The surface this nanobody covers is mostly helical, with nonpolar side chains lying among glutamines and a lysine, and a tyrosine in an adjoining loop. It belongs to a stress-response A/B barrel domain-containing protein from Agaricomycetes fungi. All structures and binding effects here are computed predictions, and experiments might tell a different story.

Target sequence: MAIQHVVLSKFKADVDEAGQAKIFNIARGYLATIPQAKNAAVGPPINSRLSRGYTYGMVVTFDDSTALGAYLQHPQHLALIQALNPYTEGMMVYQIEVPDGVMSKL

Starting nanobody: QVQLQESGGGLVQAGGSLRLSCAASGSVSSIEVGTWYRQAPGKQREWVATMLSGGDTYYASSVEGRFTLSRDNAKNTVYLQMNSLKPEDTAVYYCNLVIKYNIYWGQGTQVTVSS

Residues are numbered sequentially along each chain, without an antibody numbering scheme. At the start, all three of the binder's variable loops, the CDRs, meet the target. CDR1 touches the target's A79, Q82 and Y87, CDR2 lies along its helix from P75 to Q82, and CDR3 reaches its G19, K22, I23, I26 and Y87. The binder's framework joins in through Y37 and W47, which hydrogen bond to the target's Q76.

Each variant is made from the working design, the best one so far, which is initially the starting nanobody. All swaps are in the binder.

## V33I/L52N

What happens when V33I enlarges a CDR1 side chain and L52N makes a CDR2 side chain polar? The pair is predicted to diminish binding sharply and is dropped. The binder's V33 and L52 both rest against the target's A79 and Q82, with L52 also reaching L78, but the variant has no reliable bound position. An amide may suit this largely nonpolar patch poorly, although either swap could be responsible.

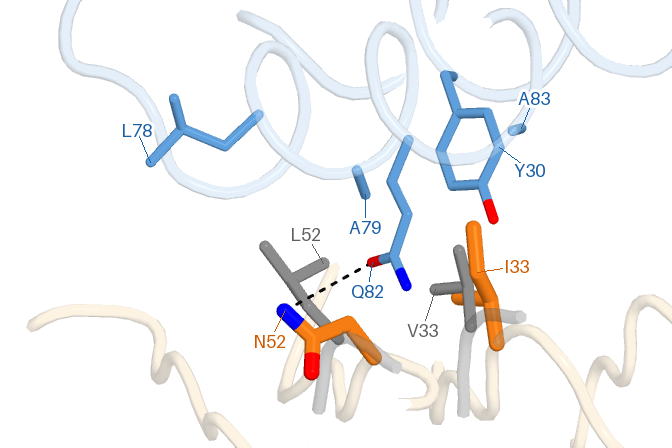
V33I/L52N near the target's Y30, L78, A79, Q82 and A83, with old side chains in gray, new ones in orange and target residues in blue. Here and below, any dashes link polar atoms that lie close in one sampled model; the text counts only contacts that most of the models share.

## E32G

Does it matter if E32G removes a CDR1 side chain altogether? The swap is predicted to be harmless, with no gain, so the working design stays. The glutamate leans on the target's Y87 and hydrogen bonds to it, while glycine makes no lasting contact. The binder's V33 also loses the target's Q82, but the backbone of binder S53 gains a hydrogen bond to that glutamine, which may compensate.

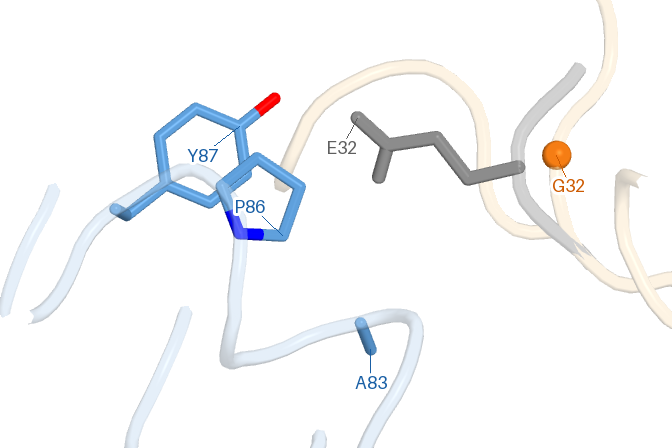
E32G beside the target's A83, P86 and Y87.

## E32D

What about E32D, which keeps the charge on a shorter side chain? Predicted binding is about the same, and the swap is not kept. Aspartate only grazes the target's Q82 and Y87, giving up the hydrogen bond to Y87. That bond seems to be worth little, as is common where water can compete for it.

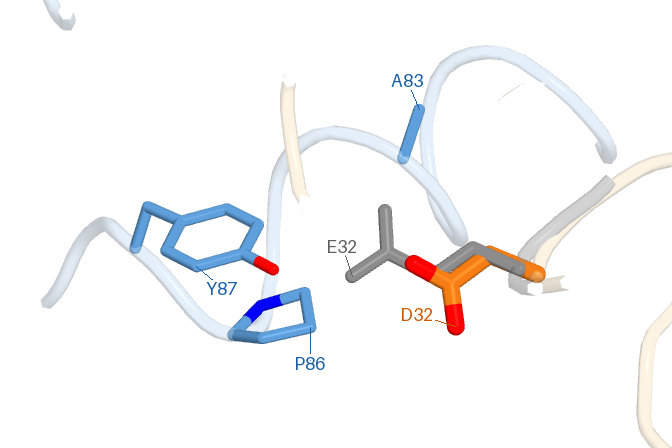
E32D with the target's A83, P86 and Y87.

## T35S/N102Y

How does the binder take T35S/N102Y, which trims CDR1 and adds a ring to CDR3? This variant is predicted to be very harmful and is set aside. In the working design, T35 just brushes the target's Y30 and Q76, and N102 hydrogen bonds to the target's K22. The variant cannot be placed with confidence. Losing the lysine's amide partner is a plausible cause, but the swaps are not tested apart.

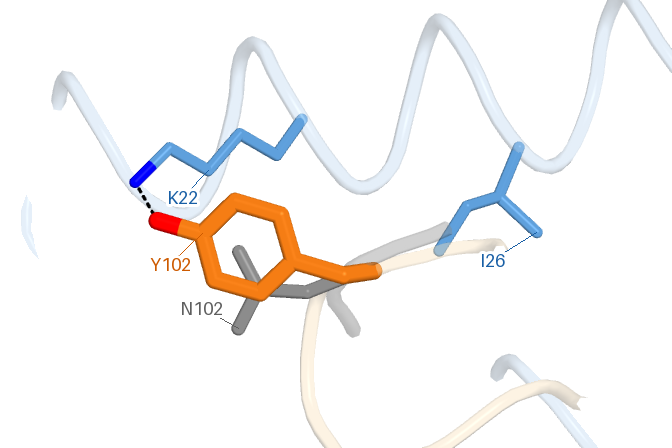
The N102Y swap near the target's K22 and I26.

## L52Y

Can a tyrosine stand in for the CDR2 leucine, as L52Y? The swap is predicted to diminish binding greatly, so leucine stays. Its fit against the target's L78, A79 and Q82 gives way to an uncertain binding arrangement. The long, hydroxyl-tipped side chain may be hard to accommodate against this helix.

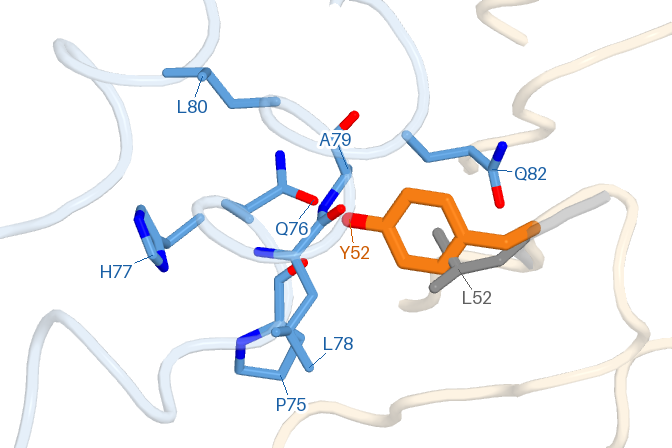
L52Y laid onto the earlier design's pose, beside target residues P75 through L80 and Q82.

## L52V

And what if L52V makes the same position smaller while keeping it nonpolar? This too is predicted to be very harmful and is discarded. There is no dependable complex to inspect, but valine is shorter and branches closer to the backbone, so it may fail to span the target's L78, A79 and Q82 as leucine does.

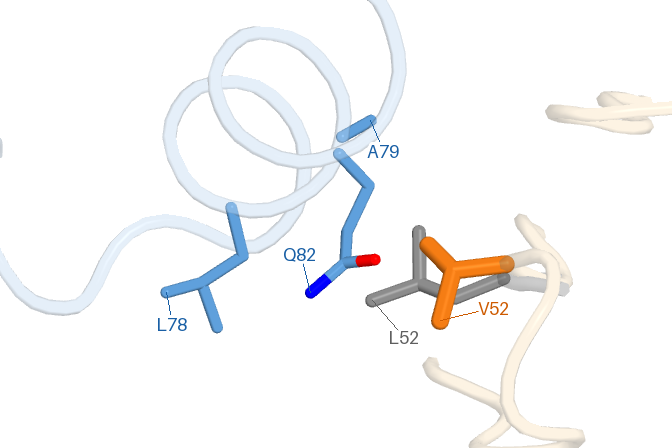
L52V facing the target's L78, A79 and Q82.

## V33D/S53H

What comes of putting an acid in CDR1 and a histidine in CDR2 with V33D/S53H? Predicted binding falls steeply, and neither swap is kept. The original valine sits against the target's A79 and Q82 and the serine hydrogen bonds to Q82, whereas the variant finds no convincing placement. Burying a charge beside alanine is probably costly, and histidine may not fit where serine does.

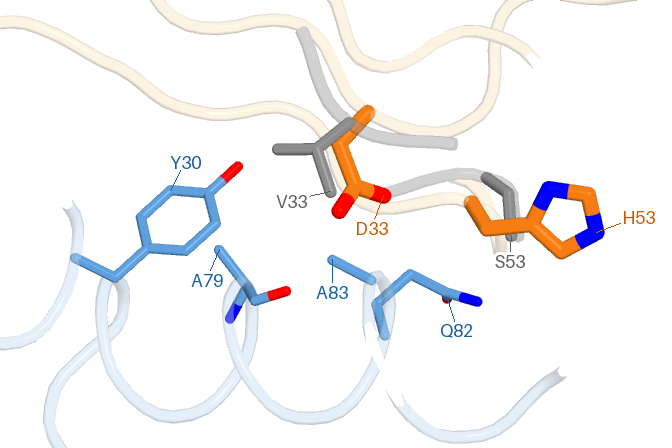
V33D/S53H laid onto the earlier design's pose, with the target's Y30, A79, Q82 and A83.

## T50R/V98M

How do the longer side chains of T50R/V98M fare? Together they are predicted to be very harmful, leaving the working design unchanged. The binder's T50 hydrogen bonds to the target's Q76, while its V98 lightly touches the target's I26, Y30 and A83. How the variant would sit is unclear. Arginine could crowd the hydrogen bonds around Q76, though methionine may share the blame.

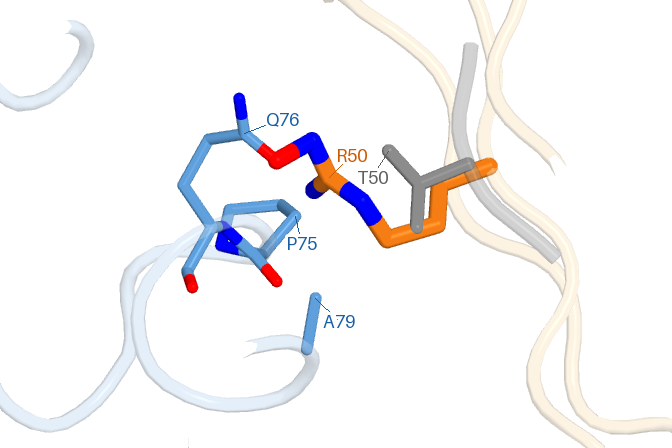
The T50R swap near the target's P75, Q76 and A79.

## E32Y

What does an aromatic ring do in CDR1, through E32Y? It is predicted to diminish binding severely and is not adopted. The glutamate meets the target's Y87, but with tyrosine no trustworthy complex emerges. Since glycine and aspartate are tolerated here, added bulk is a likelier cause than the loss of glutamate.

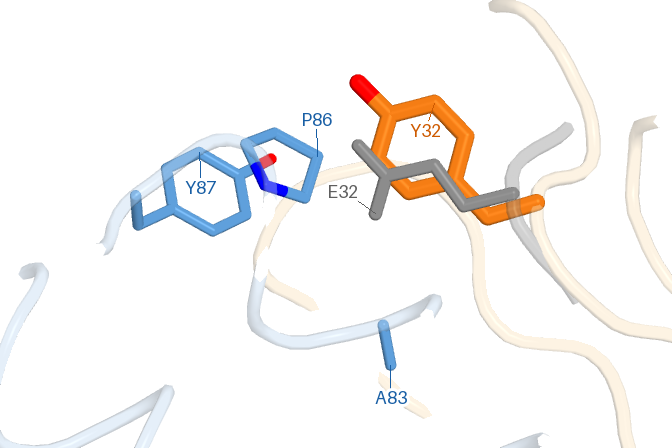
E32Y next to the target's A83, P86 and Y87.

## V33I

What does V33I do on its own? It is predicted to be harmful, though less so than V33I/L52N, and valine stays. Isoleucine keeps the target's A79 and trades its Q82 for Y30 and A83, while the binder's neighboring E32 loses its hold on the target's Y87. The extra carbon may nudge CDR1 into a less favorable position.

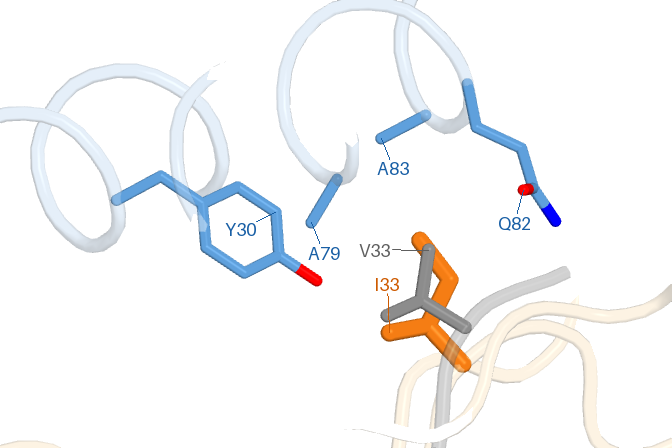
V33I among the target's Y30, A79, Q82 and A83.

## I103Y

How does CDR3 respond to the ring introduced by I103Y? The swap is predicted to boost binding, and this variant becomes the working design. Tyrosine keeps isoleucine's contact with the target's I26 and extends to G29, where the lack of a side chain leaves room for a close approach.

Elsewhere, the binder's Y37 settles against the target's T33 and its V98 against the target's Y30, while its E32 lets go of the target's Y87. The broader packing appears to outweigh that loss.

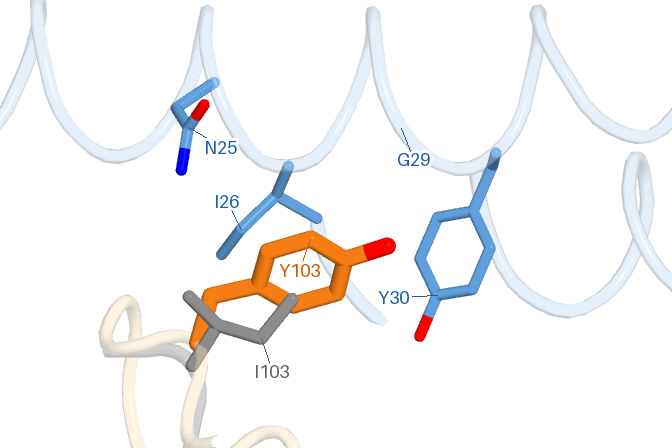
I103Y beside the target's N25, I26, G29 and Y30.

## E32G/Y103E

What if E32G/Y103E removes the CDR1 glutamate and puts one in place of the new tyrosine? The combination is predicted to be helpful, and both swaps enter the working design. The binder's E32 only skims the target's Q82 by now, and glycine has no steady partner. As with E32G alone, the backbone of binder S53 gains a hydrogen bond to Q82.

The binder's E103 still lies on the target's I26, presumably through its nonpolar stem, but no longer reaches G29, and the binder's V98 loses the target's Y30. These contacts do not fully explain the gain. E32G is neutral in the starting design and Y103E is not tried alone, so the credit belongs to the pair.

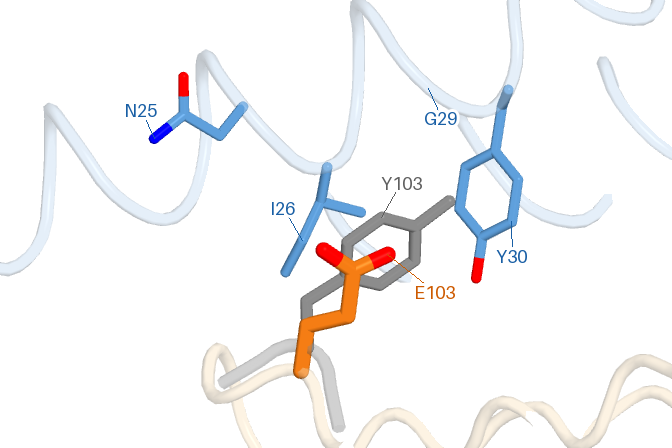
The Y103E swap with the target's N25, I26, G29 and Y30.

## Y58I

Can a branched side chain replace the CDR2 ring, as in Y58I? The change is predicted to be very harmful, so tyrosine remains. It covers the target's P75 and L78, whereas isoleucine reaches only P75. The binder's V33, Y37 and W47 also lose their packing on the target's A79, T33 and H74, respectively. Flat rings often stack well on proline, and this one may help seat the whole binder.

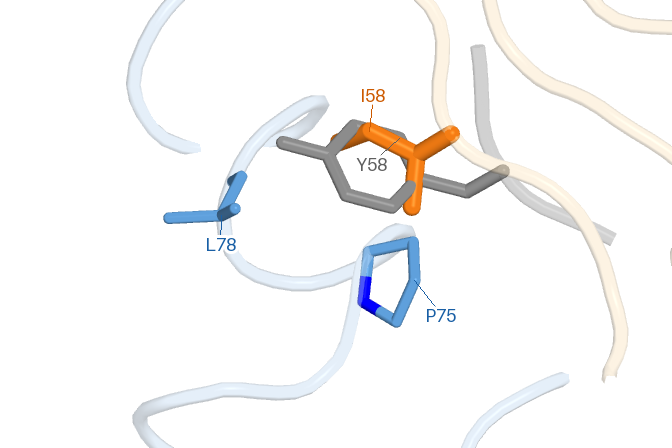
Y58I against the target's P75 and L78.

## L52F/Y58E

What happens when L52F/Y58E adds a ring at one CDR2 position and removes one at another? The variant is predicted to diminish binding and is not carried forward. Phenylalanine keeps the target's L78 and A79 but exchanges Q82 for P75, and glutamate retains only P75. The binder's V33 slips off the target's A79, and the backbone bond from binder S53 to target Q82 disappears.

The setback is smaller than with Y58I, so phenylalanine might partly make up for the missing ring, though neither swap is isolated.

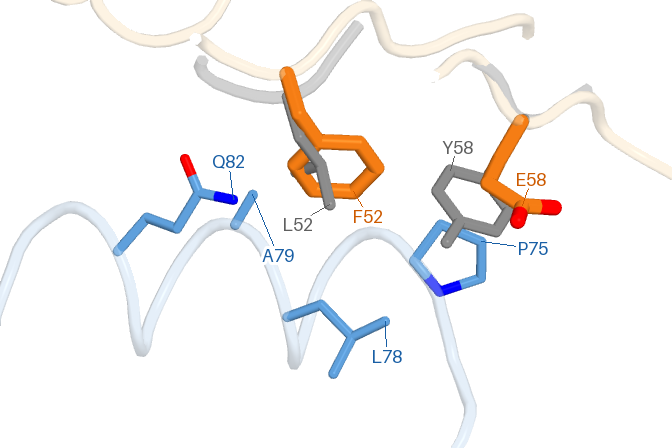
L52F/Y58E along the target's P75, L78, A79 and Q82.

## Y58F

Does the tyrosine need the hydroxyl that Y58F removes? Losing it is predicted to be harmless but no improvement, and the working design keeps tyrosine. Phenylalanine covers the target's P75 and L78 just as before, although the binder's V33 loses the target's A79. The ring appears to be the useful part.

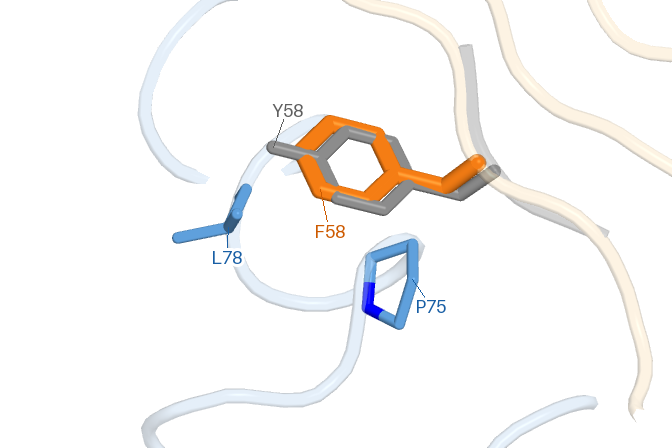
Y58F beside the target's P75 and L78.

## V98L

What does a slightly longer side chain in CDR3, V98L, bring? Predicted binding is essentially unchanged, so valine stays. Leucine keeps the contact with the target's I26 and adds Y30. The contacts do not show why this extra packing earns nothing.

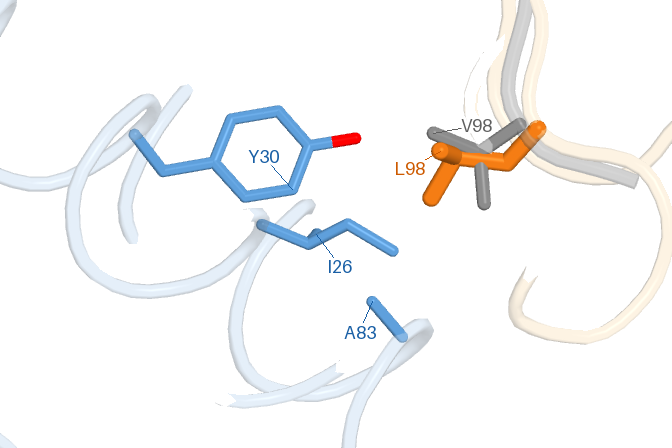
V98L near the target's I26, Y30 and A83.

## V98F

How about going larger still with V98F? This swap is predicted to diminish binding drastically and is rejected. Valine rests on the target's I26, but the phenylalanine variant has no well-defined place on the target. The space seems to admit a leucine but not a rigid ring.

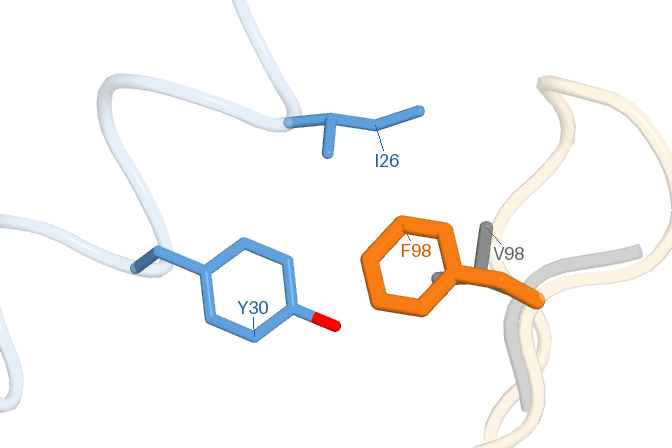
V98F with the target's I26 and Y30.

## Y58H

Can a smaller, more polar ring serve in CDR2, through Y58H? The swap is predicted to make little difference and is not taken up. Histidine stays on the target's P75 and gives up L78. Isoleucine has that same contact pattern yet fares far worse, which suggests that a flat ring on the proline matters more than reaching the leucine.

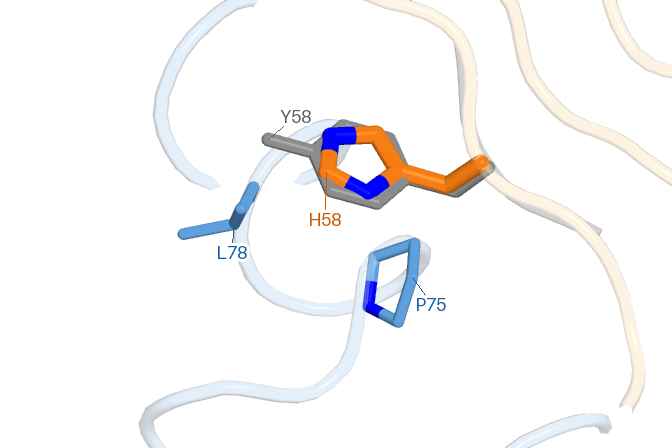
Y58H facing the target's P75 and L78.

## The resulting design

The best design overall is the starting nanobody with E32G/I103E, the latter reached by way of tyrosine. It is predicted to bind far better than the start, and its interface is modelled with confidence.

Final sequence: QVQLQESGGGLVQAGGSLRLSCAASGSVSSIGVGTWYRQAPGKQREWVATMLSGGDTYYASSVEGRFTLSRDNAKNTVYLQMNSLKPEDTAVYYCNLVIKYNEYWGQGTQVTVSS

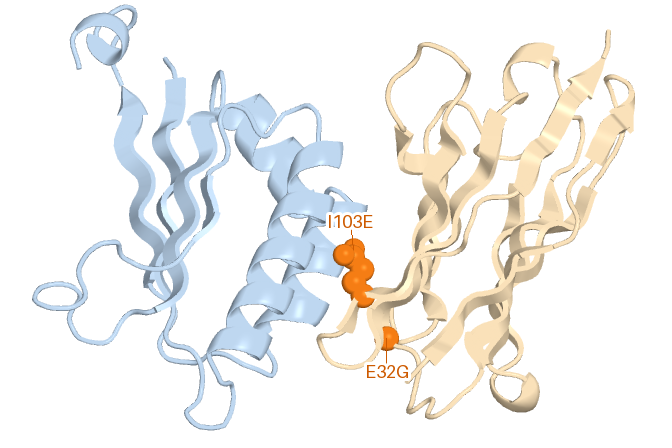
The whole final complex, with the target in pale blue, the binder in pale orange and the changes E32G/I103E as orange spheres.

## What this target wants from a binder

The predictions favor a close fit along the target's helix from P75 to Q82. The binder's Y37, W47 and T50 supply hydrogen bonds to the target's Q76, and its S53 bonds to the target's Q82 through both side chain and backbone. Around these, the binder does best with valine at 33, leucine at 52 and a flat ring at 58, where tyrosine, phenylalanine and histidine all serve.

In CDR3, the binder's Y101 lies across the target's G19, K22, I23 and Y87, its K100 rests on that same Y87, and its N102 hydrogen bonds to the target's K22. Binder residues Y37, W47, K100 and Y101 are never varied, so their importance is inferred from contacts alone. Over the target's I26, the predictions favor valine or leucine at binder position 98. At 103, tyrosine improves on isoleucine, and glutamate paired with glycine at 32 does better still.

The predictions argue against bulky rings at binder positions 32 and 98, isoleucine at 33 or 58, and valine or tyrosine at 52. Replacing the small hydrogen-bonding residues at 50, 53 or 102 with larger ones also looks risky, as does a charge at 33, though that evidence comes only from paired swaps.